# Tuning a nanobody against a bacterial ppGpp hydrolase

The target is guanosine-3',5'-bis(diphosphate) 3'-pyrophosphohydrolase from Alphaproteobacteria. The binding site spans several helices and their neighboring loops, and the binder is a 115-residue nanobody. All structures and binding changes here are computational predictions, not laboratory observations.

Target sequence: MPEPVFTALKPGPPRLEETAALAGHLHAGQVDKAGQPYIGHLVRVSRHLLRLFPDATPDERHAAWLHDAVEDTATTPEDLRALGYSETVIAIVRAVTKTDAAISYAERIDLMAREAPLGALRVKLADLSDNSDPARLATLPPERAASLGARYRAAIARLTEELAARG

Starting nanobody, numbered sequentially along the chain: QVQLQESGGGLVQAGGSLRLSCAVSGIIFSIYNLYWYRQAPGKQRELVAIITSSDLTRYADSAKGRFTISRDNTKNTVYLQMDNLKPEDTAVYYCNAQRGKTRYWGQGTQVTVSS

Modelled complex:
């Protein structure tokens, strides 16, 4: 009898590998800006989180895998709660999910810097690190790549400044 | 056109069992993730179970150990086996098919658990 099936059905919070698998399935059929399967972005964001923040908490690591689930899939925060994710994970995911408020990207980043939990800033920086990869930007028309690159650099600067200020 | 049709609901005594079925047409069933949700009177609809296109299953805490989700791609049908039913399981149960941002809902089937 395979042990993983037995262990995977235990009560309690999801294991990180279960979260990674779920996130991949939720985004199945989706591609990133470079036309590659979306799961690659999630893997790289998870790696960036640990590279940038070796002390990333379990909640932050779960949230990195799930950071676009509410924005880009039909998953709701209530679904995540039902599956056993902590309120901390859910708060991070909510904070990095675009709202329908009519505000600019720069205004959203500033609002996140002022009001979001620490883990959301960490996860967003990991996300921006992948989005701002020059190889990925080079796959876009030059004007779009320049515009997005500037946007991402400004966002990284603002969030990095806030993390330093918090201490 | 996409249709999801639930069946198998009804009245059952506490401690009993029911098996819900949801027949799906109008999509490539095998590539969709399949879900069961429920909605009790006066409450929000809540997730019960997921089975992905690759047969990975996940359960809400309220369902663990009592409910089993499964799928049969040859019949385009997803199932929910519900055992050891309790009065708090009384709800309309909905199946749902998801891929990316696309989500299709069934009409629901009533499950009533009497004490």
């Amino acid at each position: 009898m395979p042990e993983p099936v037995f262990t995977a059905l235990k009560p309690g919070p999801p294991r990180l590998e279960e979260t990674a698998a779920l996130a991949g399935h939720l985004h199945a059929g989706q591609v990133d800006k470079a036309g590659q399967p979306y799961i690659g972005h999630l893997v790289r964001v998870s790696r960036h989180l640990l590279r940038l923040f070796p002390d990333a908490t379990p909640d932050e690591r779960h949230a990195a895998w799930l950071h676009d689930a509410v924005e880009d899939t039909a998953t709701t925060p209530e679904d995540l709660r039902a599956l056993g994710y902590s309120e901390t994970v859910i708060a991070i995911v909510r904070a990095v999910t675009k709202t329908d408020a009519a505000i600019s990207y720069a205004e959203r980043i500033d609002l996140m810097a002022r009001e979001a939990p620490l883990g959301a800033l960490r996860v967003k920086l990991a996300d921006l690190s992948d989005n701002s990869d020059p190889a990925r930007l080079a796959t876009l028309p030059p004007e779009r790549a320049a515009s997005l690159g500037a946007r991402y650099r400004a966002a990284i600067a603002r969030l990095t400044e806030e993390l330093a200020a918090r201490g | 056109q996409v249709q999801l049709q639930e069946s198998g609901g009804g009245l059952v005594q506490a401690g009993g069992s029911l098996r819900l079925s949801c027949a799906v047409s109008g999509i490539i069933f095998s590539i969709y993730n399949l879900y069961w949700y429920r909605q009790a009177p006066g409450k929000q609809r809540e997730l019960v179970a997921i089975i992905t296109s690759s047969d990975l299953t996940r359960y809400a805490d309220s369902a663990k150990g009592r409910f089993t989700i499964s799928r049969d791609n040859t019949k385009n049908t997803v199932y929910l086996q519900m055992d050891n039913l309790k009065p708090e399981d009384t709800a309309v149960y909905y199946c749902n098919a998801q891929r990316g941002k696309t989500r299709y809902w069934g009409q629901g089937t009533q499950v009533t658990v009497s004490s």

At the start, the nanobody's CDR1 and CDR2 loops meet the helix carrying target H25. Its Y37, L47 and I50 cover target D79 and L83, while CDR3 runs along the target loop from E71 to A74. This design is our first lead.

## 1. Q98R

Binder Q98, in CDR3, hydrogen-bonds to the backbone of target L26. Judged against the current lead, Q98R confers greatly diminished predicted binding. The variant has no reliable docked position, so its contacts cannot tell us why. Q98 stays.

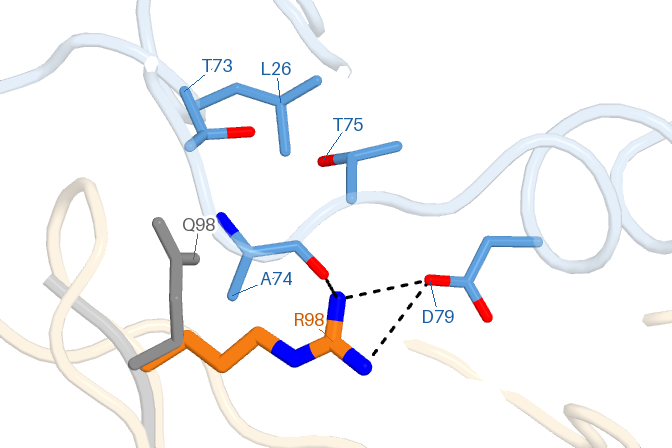
Q98R near target L26, A74 and D79, with the old side chain in gray, the new one in orange and target residues in blue. Throughout, dashed lines are the polar contacts of just the one model drawn; some don't hold up in repeat predictions, and the text doesn't count them.

## 2. R58H

In CDR2, binder R58 rests against target P14. R58H brings a large predicted affinity gain and becomes the current lead.

H58 lies against target L22, the nanobody shifts, and binder S54 gains a hydrogen bond to target H25. A compact ring may suit this largely nonpolar patch better than a long, charged arginine.

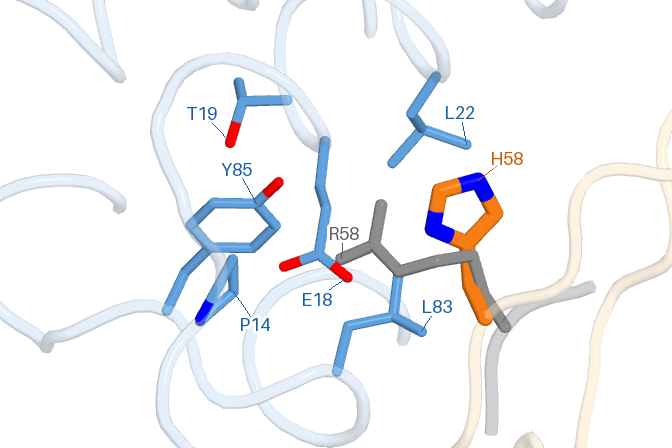
R58H among target P14, E18, L22 and L83.

## 3. S53T

Binder S53, also in CDR2, only grazes target H25. Set against the current lead, the S53T variant is predicted to be an equivalent binder. Threonine is just as peripheral, and binder R103 loses its hydrogen bond to the target A74 backbone at no apparent cost. The lead keeps S53.

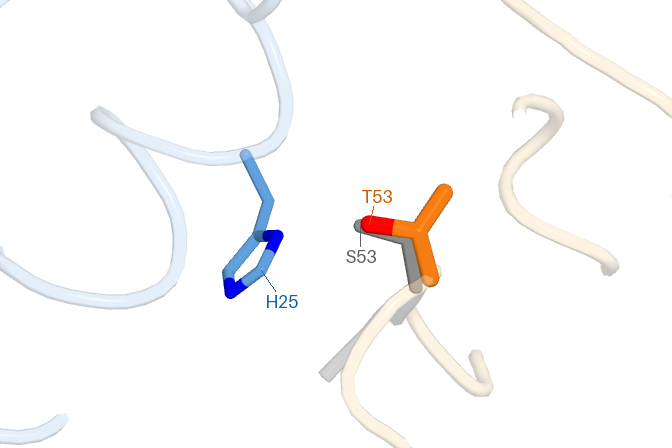
S53T beside target H25.

## 4. H58F/Q98R

Binder H58 contacts target L22, while Q98 now only brushes target A74 and T75. H58F/Q98R is computed to be favorable for binding, and both mutations carry forward.

F58 spans target P14, E18 and L22. R98 lies against target A74, hydrogen-bonds to its backbone and forms a salt bridge with D79. Elsewhere, binder K64 gains contacts with target L9 and K10, and binder R99 with target A28, while R103 gives up its hydrogen bond.

Either mutation could contribute. Q98R was very costly in the starting design, so its effect seems to depend on the residue at 58 and the accompanying pose.

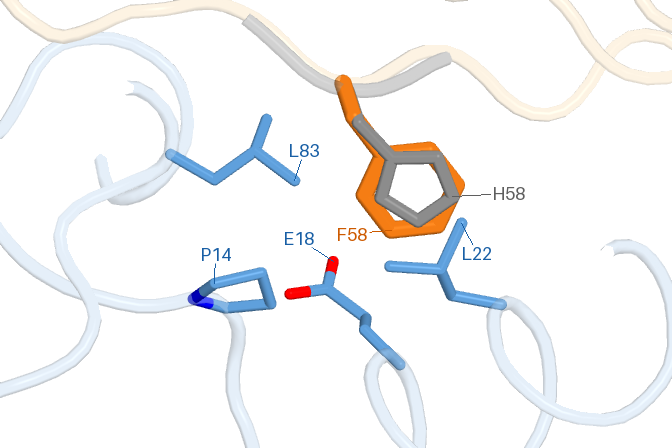
H58F with target P14, E18, L22 and L83.

## 5. S54T/R103K

Binder S54 hydrogen-bonds to target H25, and R103 in CDR3 leans on target A74. Under S54T/R103K, predicted affinity holds steady. T54 keeps the bond and adds some packing against H25, while K103 still meets A74. Both replacements preserve the original chemistry, which probably explains the tie. Neither is adopted.

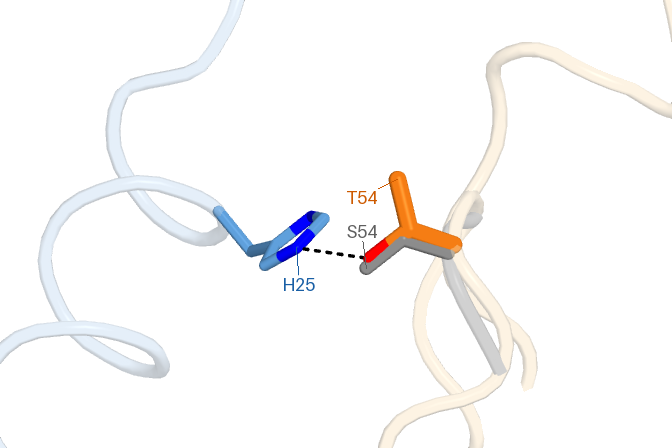
S54T next to target H25.

## 6. T52K

Binder T52, in CDR2, sits against target H25. Compared with the current lead, T52K confers sharply diminished binding in the model, and no dependable pose emerges. A long, charged lysine plausibly cannot fit where threonine meets the helix. T52 stays.

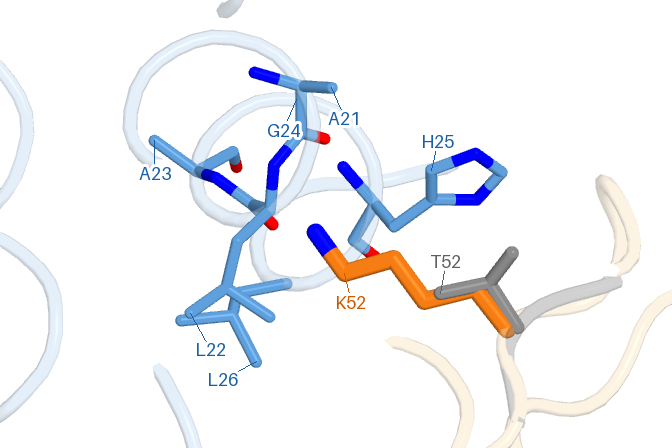
T52K laid onto the current lead's pose, near target A21, L22, H25 and L26.

## 7. F58I

Binder F58 covers target P14, E18 and L22. F58I gives a predicted affinity loss and is dropped.

Isoleucine retains only the L22 contact. A new hydrogen bond from binder T52 to target H25, and packing of binder L56 against target A21, do not compensate. Hydrophobicity alone seems insufficient here, and the reach of the flat phenyl ring probably matters.

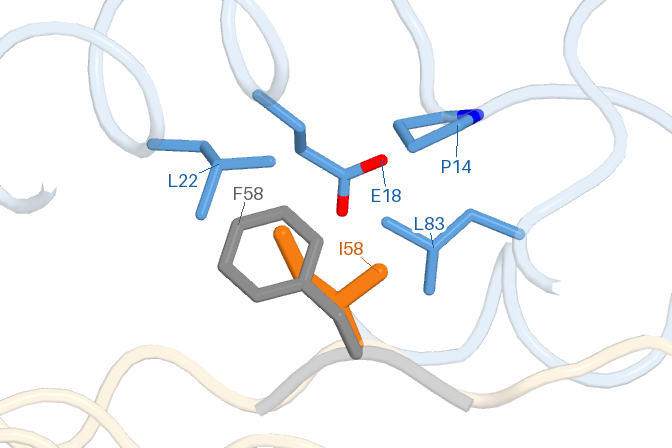
F58I among target P14, E18, L22 and L83.

## 8. R99I

In CDR3, binder R99 touches target A28. The R99I variant is expected to bind about as well as the current lead. Isoleucine hardly reaches A28, suggesting that this contact contributes little. R99 remains.

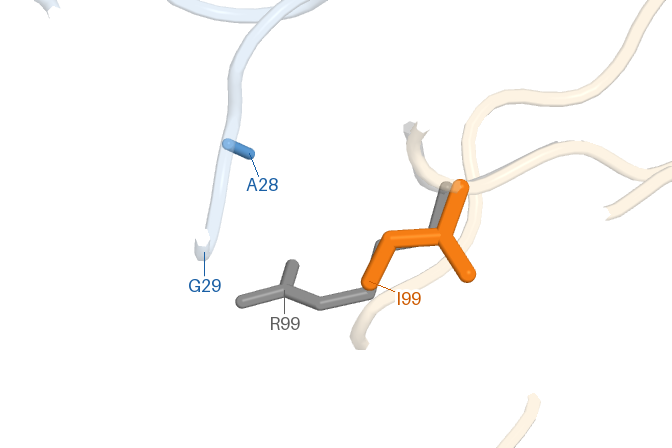
R99I near target A28 and G29.

## 9. S54V/L56I

Binder S54 hydrogen-bonds to target H25, while its CDR2 neighbor L56 skims target A21 and H25. S54V/L56I is strongly unfavorable for predicted binding, so the lead is unchanged.

Valine has no hydroxyl, and the hydrogen bond disappears. I56 now presses on H25, while binder F58 loses target P14 and binder K64 loses target L9. The missing hydroxyl is a plausible cause, since threonine was tolerated at 54, but L56I may share the blame.

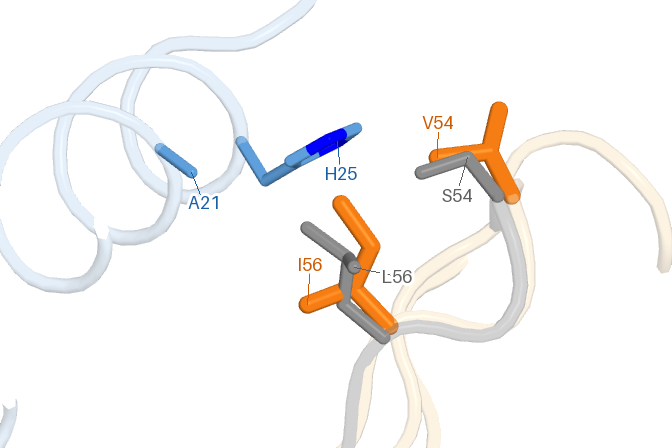
S54V/L56I with target A21 and H25.

## 10. T52Y/R103D

Binder T52 contacts target H25, and binder R103 contacts target A74. Under T52Y/R103D, modelled affinity goes down steeply, and the pair is discarded.

The nanobody cannot be placed with confidence. Tyrosine may crowd the helix, and aspartate may be repelled by a target loop carrying E71 and D72. This design cannot separate those effects.

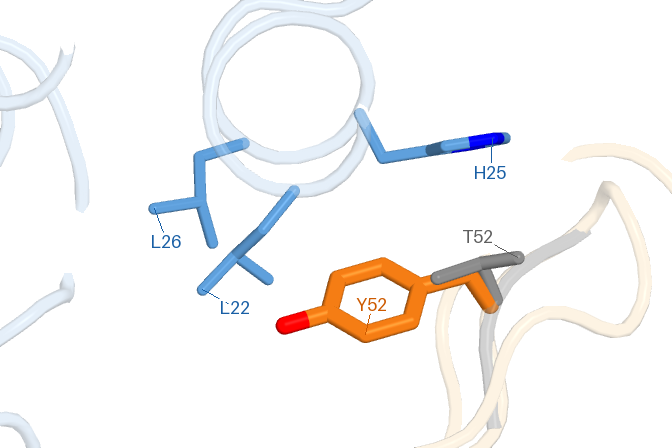
T52Y laid onto the current lead's pose, beside target L22, H25 and L26.

## 11. T52Q/Y59I

Binder T52 rests on target H25, while Y59, further along CDR2, lightly touches target A82 and L83. Judged against the current lead, T52Q/Y59I confers much weaker predicted binding and is not kept.

Again there is no trustworthy pose. Every larger residue tried at 52 has ended this way, which suggests limited room, although Y59I could also contribute.

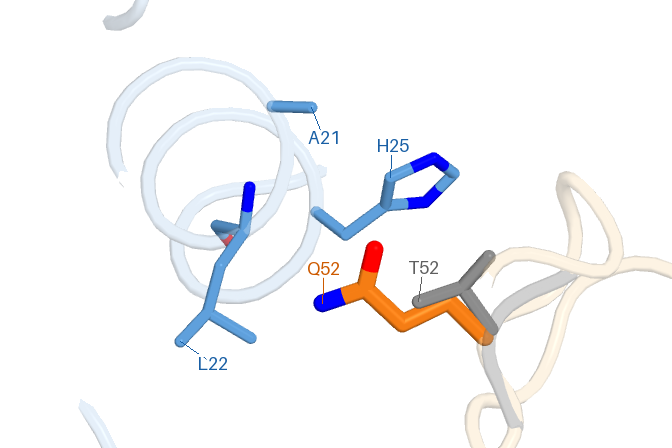
T52Q laid onto the current lead's pose, with target A21, L22 and H25.

## 12. T52S

Binder T52 meets target H25 with a side chain bearing a hydroxyl and a methyl group, and T52S removes the methyl. The result is a predicted affinity loss, milder than in the other designs that change this position.

Serine still contacts H25, but binder F58 loses target P14. Threonine's branched shape may help seat CDR2 against the target. The lead retains T52.

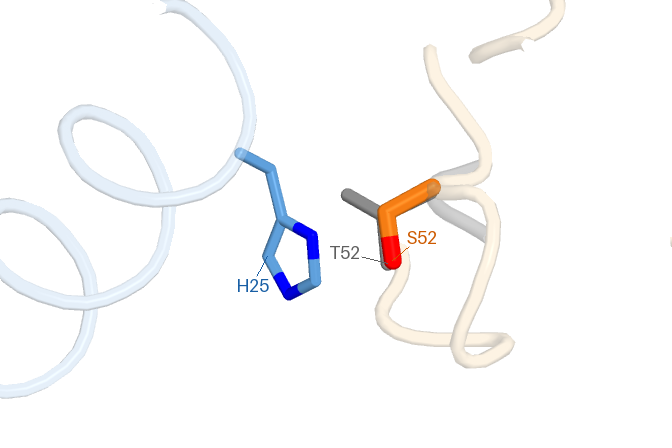
T52S beside target H25.

## 13. Y59N

Binder Y59 makes only glancing contact with target A82 and L83. The Y59N variant is modelled as an equivalent binder to the current lead. Asparagine just brushes L83, so the aromatic ring appears dispensable. That points toward T52Q as the main problem in design 11, though isoleucine at 59 was not tested alone. Y59 stays.

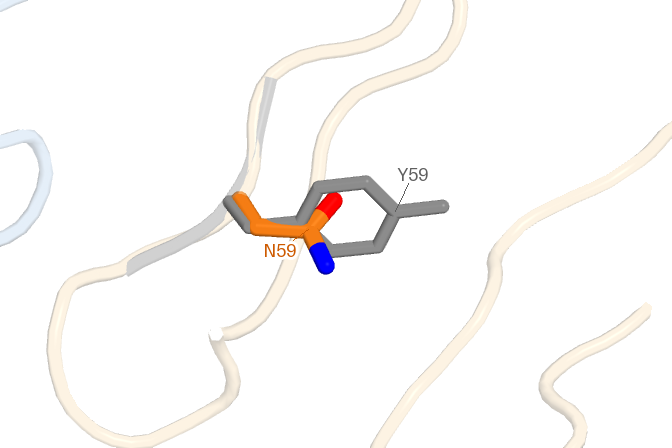
Y59N, with no target residue close enough to be drawn.

## 14. R98K

Binder R98 contacts target A74, hydrogen-bonds to its backbone and pairs with target D79. R98K is neutral for predicted binding and is not adopted.

Lysine keeps the packing but makes neither the hydrogen bond nor the salt bridge. Those bonds therefore seem less important than they look, and a long, positive side chain against A74 may be enough.

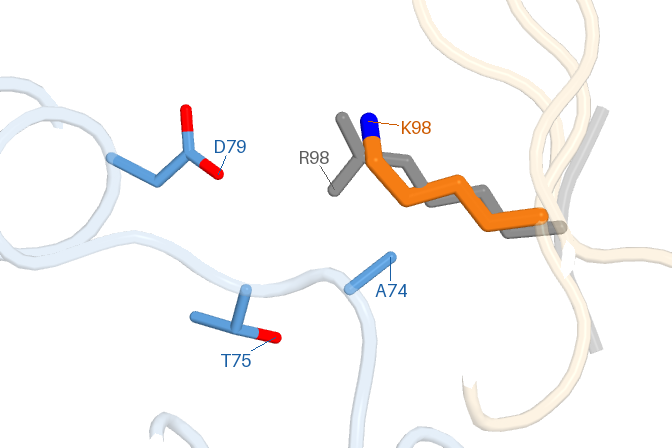
R98K near target A74, T75 and D79.

## 15. N33A/R99H

Binder N33, in CDR1, hydrogen-bonds to the target H25 backbone, and binder R99 touches target A28. Under N33A/R99H, predicted affinity goes down, and the lead stands.

A33 cannot make the side-chain bond, and H99 has no stable target contact. Binder I50, S54 and F58 lose interactions with target L83, H25 and P14, respectively. Meanwhile, binder Y35 gains a hydrogen bond to target H25, and F58 reaches target A21. Because R99I was tolerated, N33A is the likelier cause, but it is not isolated here.

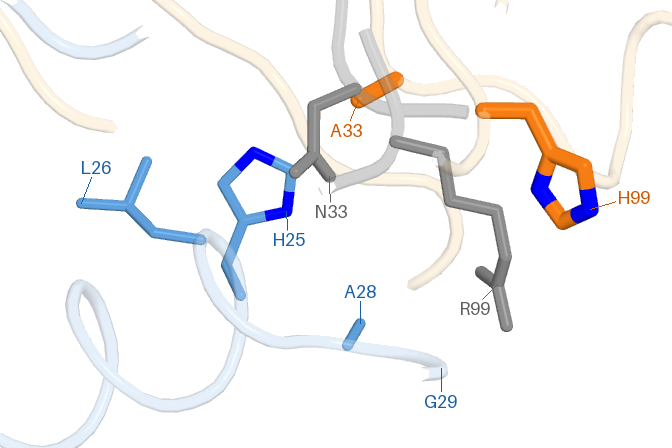
N33A/R99H with target H25, L26, A28 and G29.

## 16. Y35M

Binder Y35, in CDR1, scarcely reaches target L26. Against the current lead, Y35M confers no appreciable change in predicted binding. Methionine makes no lasting target contact, consistent with a minor role for this position. The mutation is not kept.

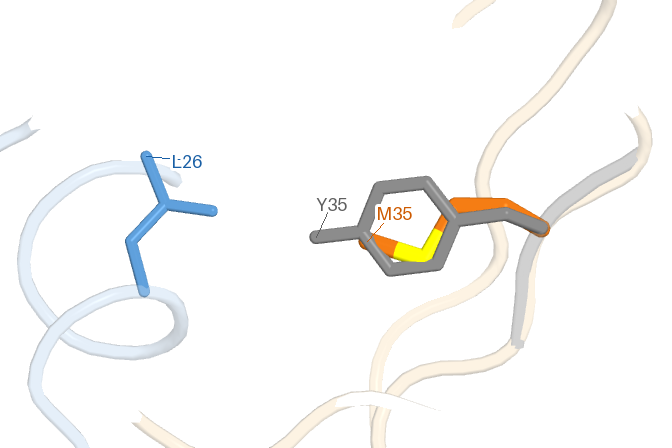
Y35M near target L26.

## What this target wants

The best design overall is design 4, which differs from the start by R58F/Q98R. It is predicted to bind far better than the starting nanobody, with a confidently modelled interface.

Final sequence: QVQLQESGGGLVQAGGSLRLSCAVSGIIFSIYNLYWYRQAPGKQRELVAIITSSDLTFYADSAKGRFTISRDNTKNTVYLQMDNLKPEDTAVYYCNARRGKTRYWGQGTQVTVSS

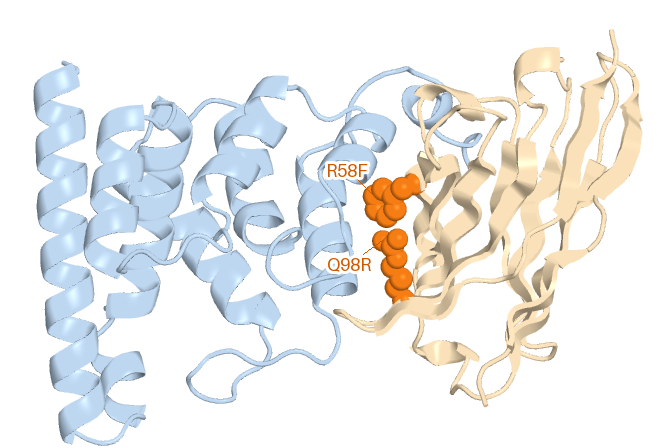
The final complex, with the target in pale blue, the binder in pale orange and the R58F/Q98R side chains as orange spheres.

The predictions favor a broad aromatic side chain at binder position 58, covering target P14, E18 and L22. Around target H25, they favor small polar residues: threonine at 52 and, less certainly, a hydroxyl at 54 and asparagine at 33.

With F58 present, arginine and lysine serve about equally at binder position 98, beside target A74. Binder Y37, L47 and I50 cover target D79 and L83, binder D61 and K64 meet the loop around target G12, and binder G100 and K101 bond to the backbone of target A74 and E71. None of these supporting residues was mutated, so their preferences remain unknown.

Binder positions 35, 53, 59 and 99 each tolerate a substitution without predicted gain. The predictions argue against enlarging or trimming T52 and against replacing F58 with isoleucine. With less certainty, they also disfavor removing the hydrogen bonds to target H25 or placing a negative charge at binder position 103.